The nanobody in this study covers a helical face of its target, an LprI-family lysozyme inhibitor from Nostocales. That surface mixes acidic and amide side chains with exposed tyrosines and aliphatic residues.

Target sequence: MNVCTQLSYQNADQKLNQVYQQLLPKLEKSRRQKLIFAQQAWIKFRDTSCEFEKSRYEQGSIVATVYLTCLEKTTKQRTQQLQEYLKPDP

Starting nanobody: QVQLQESGGGLVQAGDSLRLSCTTSGSTGGILRMGWFRQAPGEEREFGASITRGGSTNYADSVKGRFTISRDNAKNTVYLQMNSLKAEDTAVYYCAAAHTSLFFTEESFRYWGQGTQVTVSS

This is the structural model for those sequences.
Amino acid sequence: MNVCTQLSYQNADQKLNQVYQQLLPKLEKSRRQKLIFAQQAWIKFRDTSCEFEKSRYEQGSIVATVYLTCLEKTTKQRTQQLQEYLKPDP
Amino acid sequence: QVQLQESGGGLVQAGDSLRLSCTTSGSTGGILRMGWFRQAPGEEREFGASITRGGSTNYADSVKGRFTISRDNAKNTVYLQMNSLKAEDTAVYYCAAAHTSLFFTEESFRYWGQGTQVTVSS
Repeated sequence: MNVCTQLSYQNADQKLNQVYQQLLPKLEKSRRQKLIFAQQAWIKFRDTSCEFEKSRYEQGSIVATVYLTCLEKTTKQRTQQLQEYLKPDP
Repeated sequence: QVQLQESGGGLVQAGDSLRLSCTTSGSTGGILRMGWFRQAPGEEREFGASITRGGSTNYADSVKGRFTISRDNAKNTVYLQMNSLKAEDTAVYYCAAAHTSLFFTEESFRYWGQGTQVTVSS
């Protein structure tokens, strides 16, 4: 298990959660629930997509590294998506 | 690839305390939140408590002040200390694990144990 890979994913997760928590209270109540549903669905999509990605590899420590790298990459992408909603509306 | 095993359930009287344990095994490096849920007969499963890898906790209002979730990183084990038990605490208690530290109810938890029965008699 690569400790640097674990820390990198943990950091990406923390940043996503920070942005999500900043965004939620800025939304009207009906939109908050829609974001909550979207984020729940996104987590399931991310987790299963990364399972699919790692299925290309054999057993061993490389599989765990591939999975964590996938989680990190997709989490960073989601963070960028949510950051766009923090920008002022036109 | 992540297995969760609950233990510590049983029959107790109202007012008693009970401590549940959940041990994780397998590929645990990406697990960032662990939690306890419960399901009474004929009810939907409900959130009880959760804890992140970093130690941040969340509790359902129905258990705040009576239940404490904690973790022992060296043993890969999460505990639920249940004090001042009431008949309405009777349920099957499930351990669950997630790859996100963000608090959601049930939907974000990917791995689930088989459950341990807690019965509180008057």

All structures and outcomes here are computed, so each change in binding is a prediction and never a measurement. Residues are numbered sequentially along each chain, without an antibody numbering scheme.

At the start, the binder's CDR3 makes most of the contacts. Its H99 sits against target Y9, D47, Y67 and L71, its S101 hydrogen-bonds to target D13 and N17, and its R110 forms a salt bridge with target E51. Each candidate carries edits to the binder and is compared with the incumbent, the best design so far, which is initially the starting nanobody.

What happens with G30D+S108D, which adds an aspartate to both CDR1 and CDR3?

Result: The candidate is predicted to bind worse. Binder position 30 goes from grazing target Y9 and L68 to resting on Y67, while position 108 stays peripheral. Despite some new contacts, binder H99 loses target L71 and binder F104 loses target I43. Extra negative charge may suit this partly acidic, partly hydrophobic surface poorly.

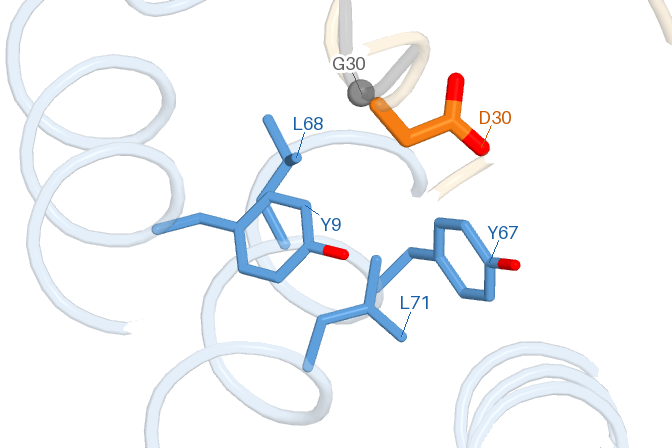
G30D near target Y9, Y67, L68 and L71, with the old side chain in gray, the new one in orange and target residues in blue. Dashes in these pictures mark polar contacts in a single prediction; the text follows the consensus of the predictions, so the two can differ.

How does H99E+F104Y+R110Y, all in CDR3, compare?

Result: Predicted binding is greatly reduced, and no reliable bound structure emerges. The edits place a glutamate where histidine lay against target D47, add a hydroxyl to the ring beside target I43, and remove the arginine paired with target E51. Unfavorable electrostatics is a plausible cause, though the edits cannot be separated.

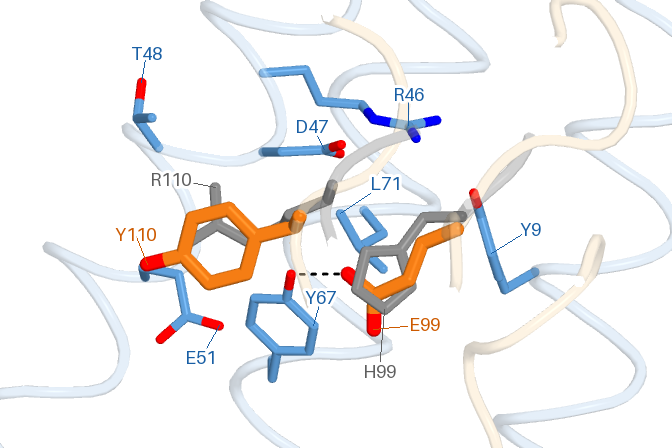
H99E and R110Y with target residues including D47, E51 and Y67.

What follows from T100R+E107Y in CDR3?

Result: The calculation strongly disfavors it and cannot place the binder with confidence. Binder T100 lies on target I43, while binder E107 only skirts target Q40 and K44. An arginine at 100 might be crowded, or repelled by the nearby target R46.

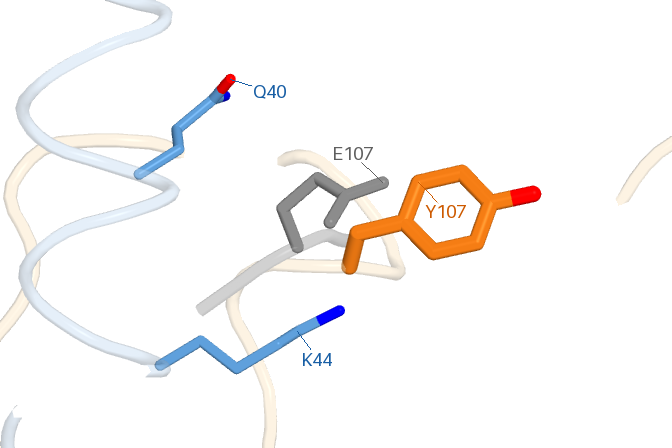
E107Y beside target Q40 and K44, with the variant laid onto the earlier design's pose.

How does G29I+S101A, spanning CDR1 and CDR3, fare?

Result: It is inferior by the score, and its binding geometry is uncertain. Isoleucine adds bulk where glycine brushed target M1, Q6 and L68. Alanine removes the hydroxyl that bonded to target D13 and N17, which may be costly at such a polar spot.

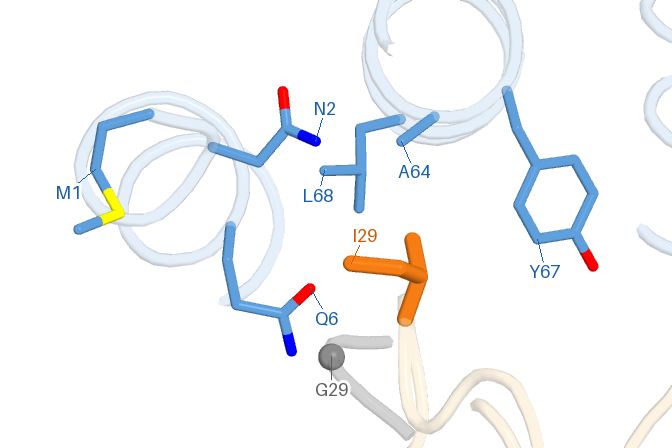
G29I with target residues including Q6, A64 and L68.

And L32T+S101A?

Result: This pair is predicted to bind worse. In CDR1, binder T32 gains a hydrogen bond to target D13 but gives up the leucine's contacts with Y9 and Q10. Binder A101 keeps the backbone bond to D13 and touches N17, but has no side-chain hydrogen bonds. Both S101A candidates fall behind, suggesting that the hydroxyl matters, although neither isolates it.

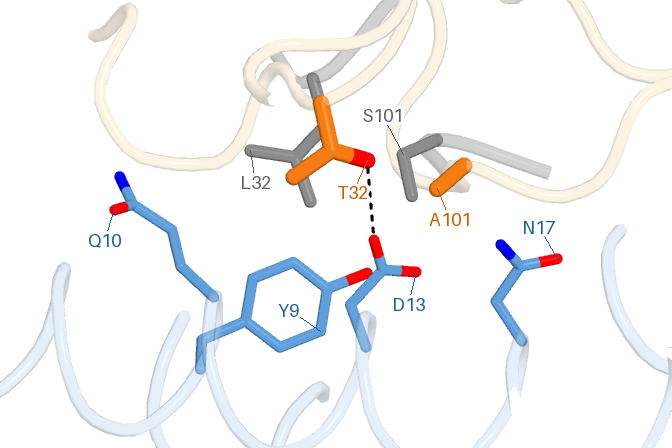
L32T and S101A with target Y9, Q10, D13 and N17.

What does T100Q+L102Y do in the middle of CDR3?

Result: Predicted binding is improved, and the candidate becomes the incumbent, with both edits carried forward. Binder Q100 keeps the contact with target I43, and its longer, polar side chain adds a hydrogen bond to R46. Binder Y102 lies on target N17 and Y20 as leucine did, but offers a broader aromatic face. Binder F103 settles on target Y20, Q39 and I43 while F104 withdraws. Either edit, or this rearrangement, could explain the gain.

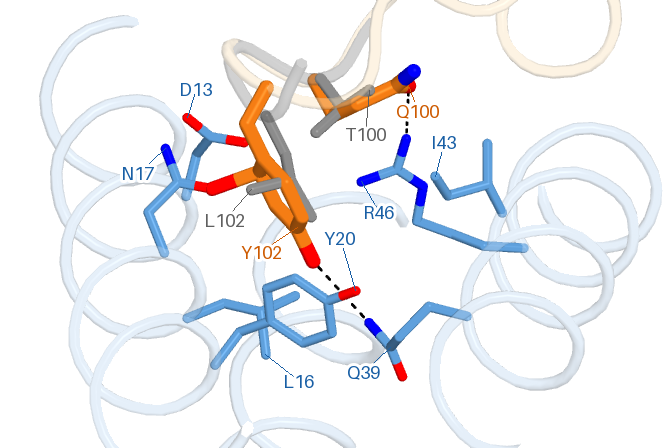
L102Y and T100Q with target residues including N17, Y20, I43 and R46.

Where does R53L+Q100I, in CDR2 and CDR3, stand?

Result: It is far inferior by the score. Binder position 53 remains at the fringe, near target Q6 and Q10. Binder I100 still touches target I43 but cannot hydrogen-bond to R46, and binder S101 loses its bond to target N17. A branched, nonpolar residue at 100 may unsettle the loop, though losing the arginine's charge could also contribute.

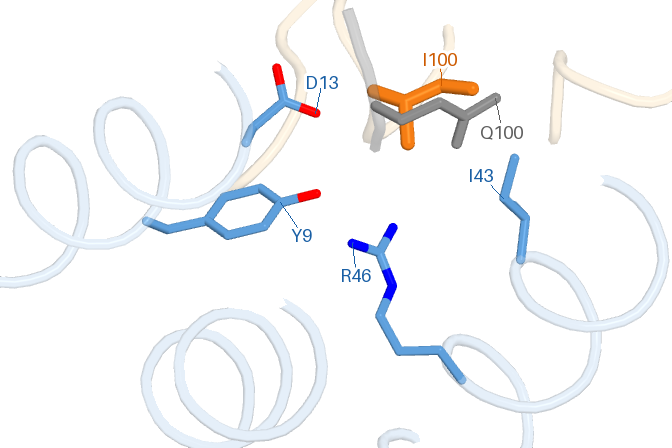
Q100I with target Y9, D13, I43 and R46.

What is the effect of G29V+H99L?

Result: Predicted binding is essentially unchanged, so the incumbent stays. Binder V29 reaches target A64 and L68. Binder L99 gives up the histidine's contacts with target Y67 and L71, but touches D47 and makes backbone bonds to R46 as well as Y9. Binder Y111 gains hydrogen bonds to target E51 and Y67. The gains and losses appear to cancel.

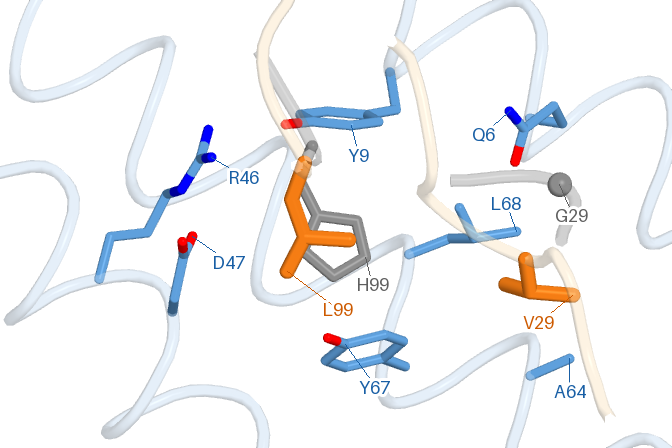
H99L and G29V with target residues including Y9, R46, A64 and L68.

How is G29R+S101N+T105S judged?

Result: The candidate is predicted to bind much worse, with no dependable model of the complex. Arginine brings bulk and charge near target L68, asparagine enlarges the residue bonded to target D13 and N17, and serine trims the threonine bonded to target Q40. Polarity alone may not suffice at 101, but any of these edits could be responsible.

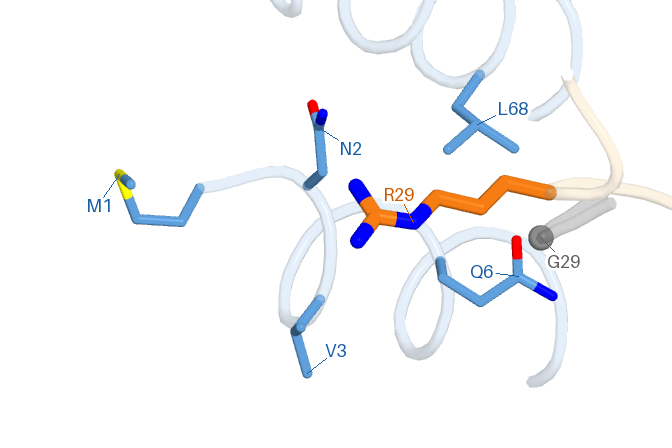
G29R with target M1, N2, V3, Q6 and L68.

What about the neighboring edits S101I+Y102W?

Result: They are heavily disfavored by the calculation, which finds no convincing docked arrangement. Isoleucine cannot reproduce serine's side-chain bonds to target D13 and N17, and tryptophan needs more room beside target Y20. Lost bonding and crowding are both possible causes.

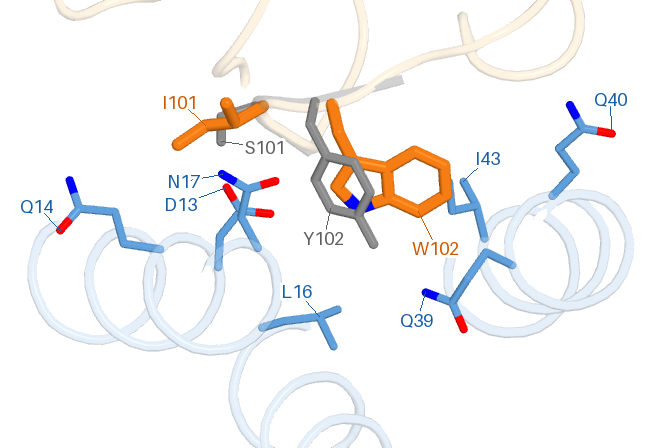
Y102W and S101I with target residues including D13, N17 and I43.

What comes of G29P+F103L?

Result: Predicted binding is reduced. Binder P29 meets target A64 and L68, and binder L103 touches the same target Y20, Q39 and I43 as phenylalanine, but binder S101 loses its bond to target N17. Leucine may fill the patch less fully, or proline may constrain CDR1 awkwardly.

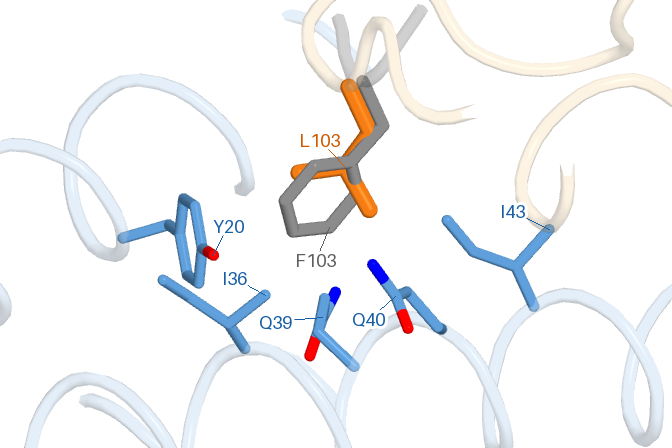
F103L with target Y20, I36, Q39, Q40 and I43.

How does G29Y+H99I perform?

Result: By the score it is about level with the incumbent, which is retained. Binder Y29 spreads over target N2, Q6, A64 and L68. Binder I99 loses target Y67 but rests on Y9, D47 and L71, with backbone bonds to Y9 and R46. Position 29 seems to have room for a large residue, and histidine appears replaceable at 99.

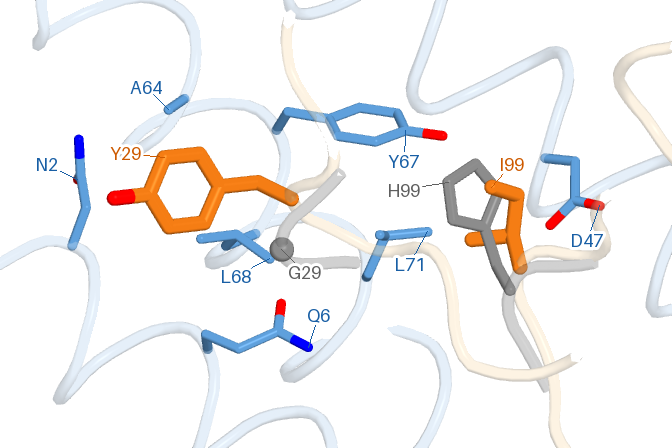
H99I and G29Y with target residues including Q6, D47, L68 and L71.

What does S108F+R110G bring to the far end of CDR3?

Result: The calculation disfavors it. Binder F108 makes new contacts with target Q40, I43 and K44, but binder G110 has no side chain to touch target D47 or pair with E51. The added packing probably fails to repay the lost salt bridge, though the phenylalanine could carry its own cost.

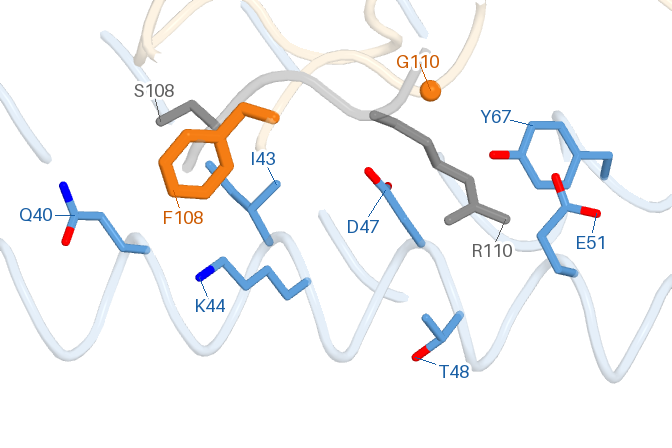
S108F and R110G with target residues including I43, K44, D47 and E51.

How does G29V+G30W+H99L compare?

Result: It is superior by the score and becomes the incumbent, carrying all three edits forward. Binder W30 lies across target A64 and Y67, where glycine offered no side chain. Binder V29 touches target L68, and binder L99 sits on Y67 and L71, keeping the backbone bond to Y9. Since G29V+H99L alone made no clear difference, the gain traces to G30W in this background, probably because its broad ring covers exposed hydrophobic surface.

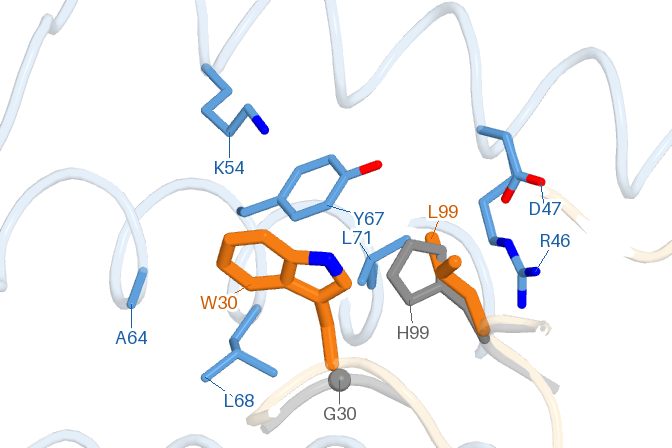
H99L and G30W with target residues including A64, Y67, L68 and L71.

What happens with W30A+Q100T?

Result: Predicted binding is sharply reduced. Binder A30 still touches target Y67 but no longer reaches A64, and binder L99 slips off target Y67 and L71. Binder T100 trades target I43 and R46 for a hydrogen bond to D13. Each edit undoes part of an earlier advance, so both may contribute.

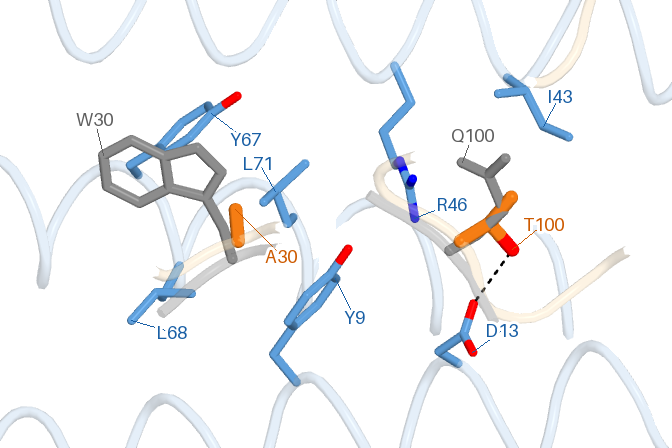
W30A and Q100T with target residues including D13, I43, R46 and Y67.

What is the effect of F104T+S108A in CDR3?

Result: The candidate is predicted to bind better and takes over as the incumbent. In the previous incumbent's model, binder F104 is back on target Y20, Q39 and I43. Binder T104 makes no consistent contact, and binder A108 only grazes I43, where serine rested against it. Binder L99 gains a backbone bond to target R46 and contact with D47, while binder Q100 loses its bond to R46 and binder R110 leaves D47. These contacts do not readily explain the improvement.

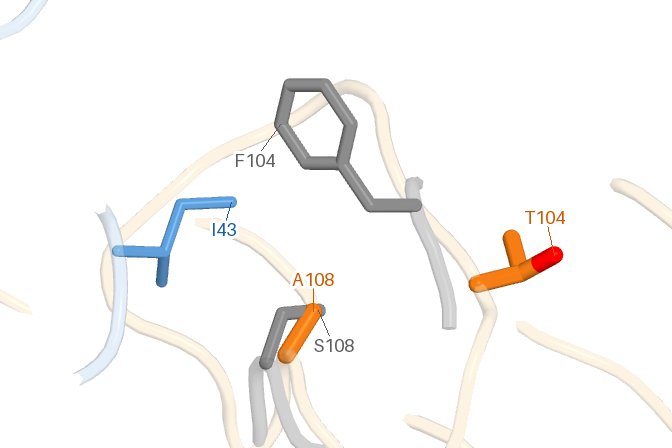
F104T and S108A near target I43, with the old binder laid onto the new pose.

The best design overall therefore carries G29V+G30W+H99L+T100Q+L102Y+F104T+S108A. It is predicted to bind far better than the starting nanobody, and its interface is modelled with confidence.

Final nanobody: QVQLQESGGGLVQAGDSLRLSCTTSGSTVWILRMGWFRQAPGEEREFGASITRGGSTNYADSVKGRFTISRDNAKNTVYLQMNSLKAEDTAVYYCAAALQSYFTTEEAFRYWGQGTQVTVSS

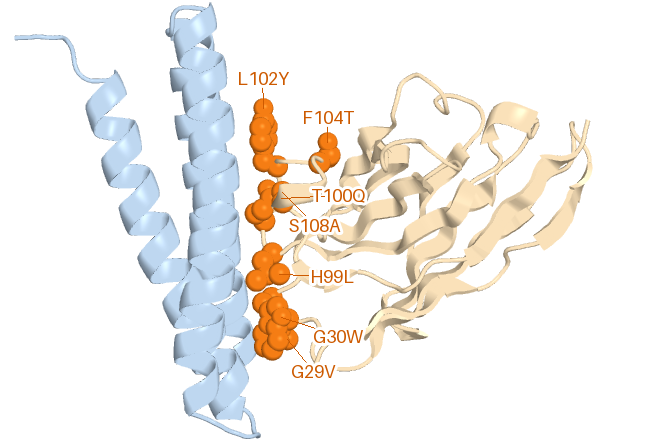
The whole final complex, with the target in pale blue, the binder in pale orange and side chains that differ from the start as orange spheres.

For this target, the predictions favor hydrophobic cover over its A64, Y67, L68 and L71. Tryptophan at binder position 30 has the clearest support, flanked by valine at 29 and leucine at 99, whose backbone bonds to target Y9 and R46. Around target Y20, they favor designs with tyrosine at binder 102 and phenylalanine at 103, which also covers target Q39 and I43. Binder 104 needs no aromatic ring, and 108 can stay small.

The favored designs also keep glutamine at binder 100 against target I43, leucine at 32 against target Y9 and D13, and three polar links: binder S101 to target D13 and N17, T105 to Q40, and R110 to E51. The calculation argues against replacing S101, Q100 or R110, and against adding acidic side chains at binder 30, 99 or 108. Those cautions rest on edits made in combination, so they describe patterns and leave the cost of each single edit uncertain.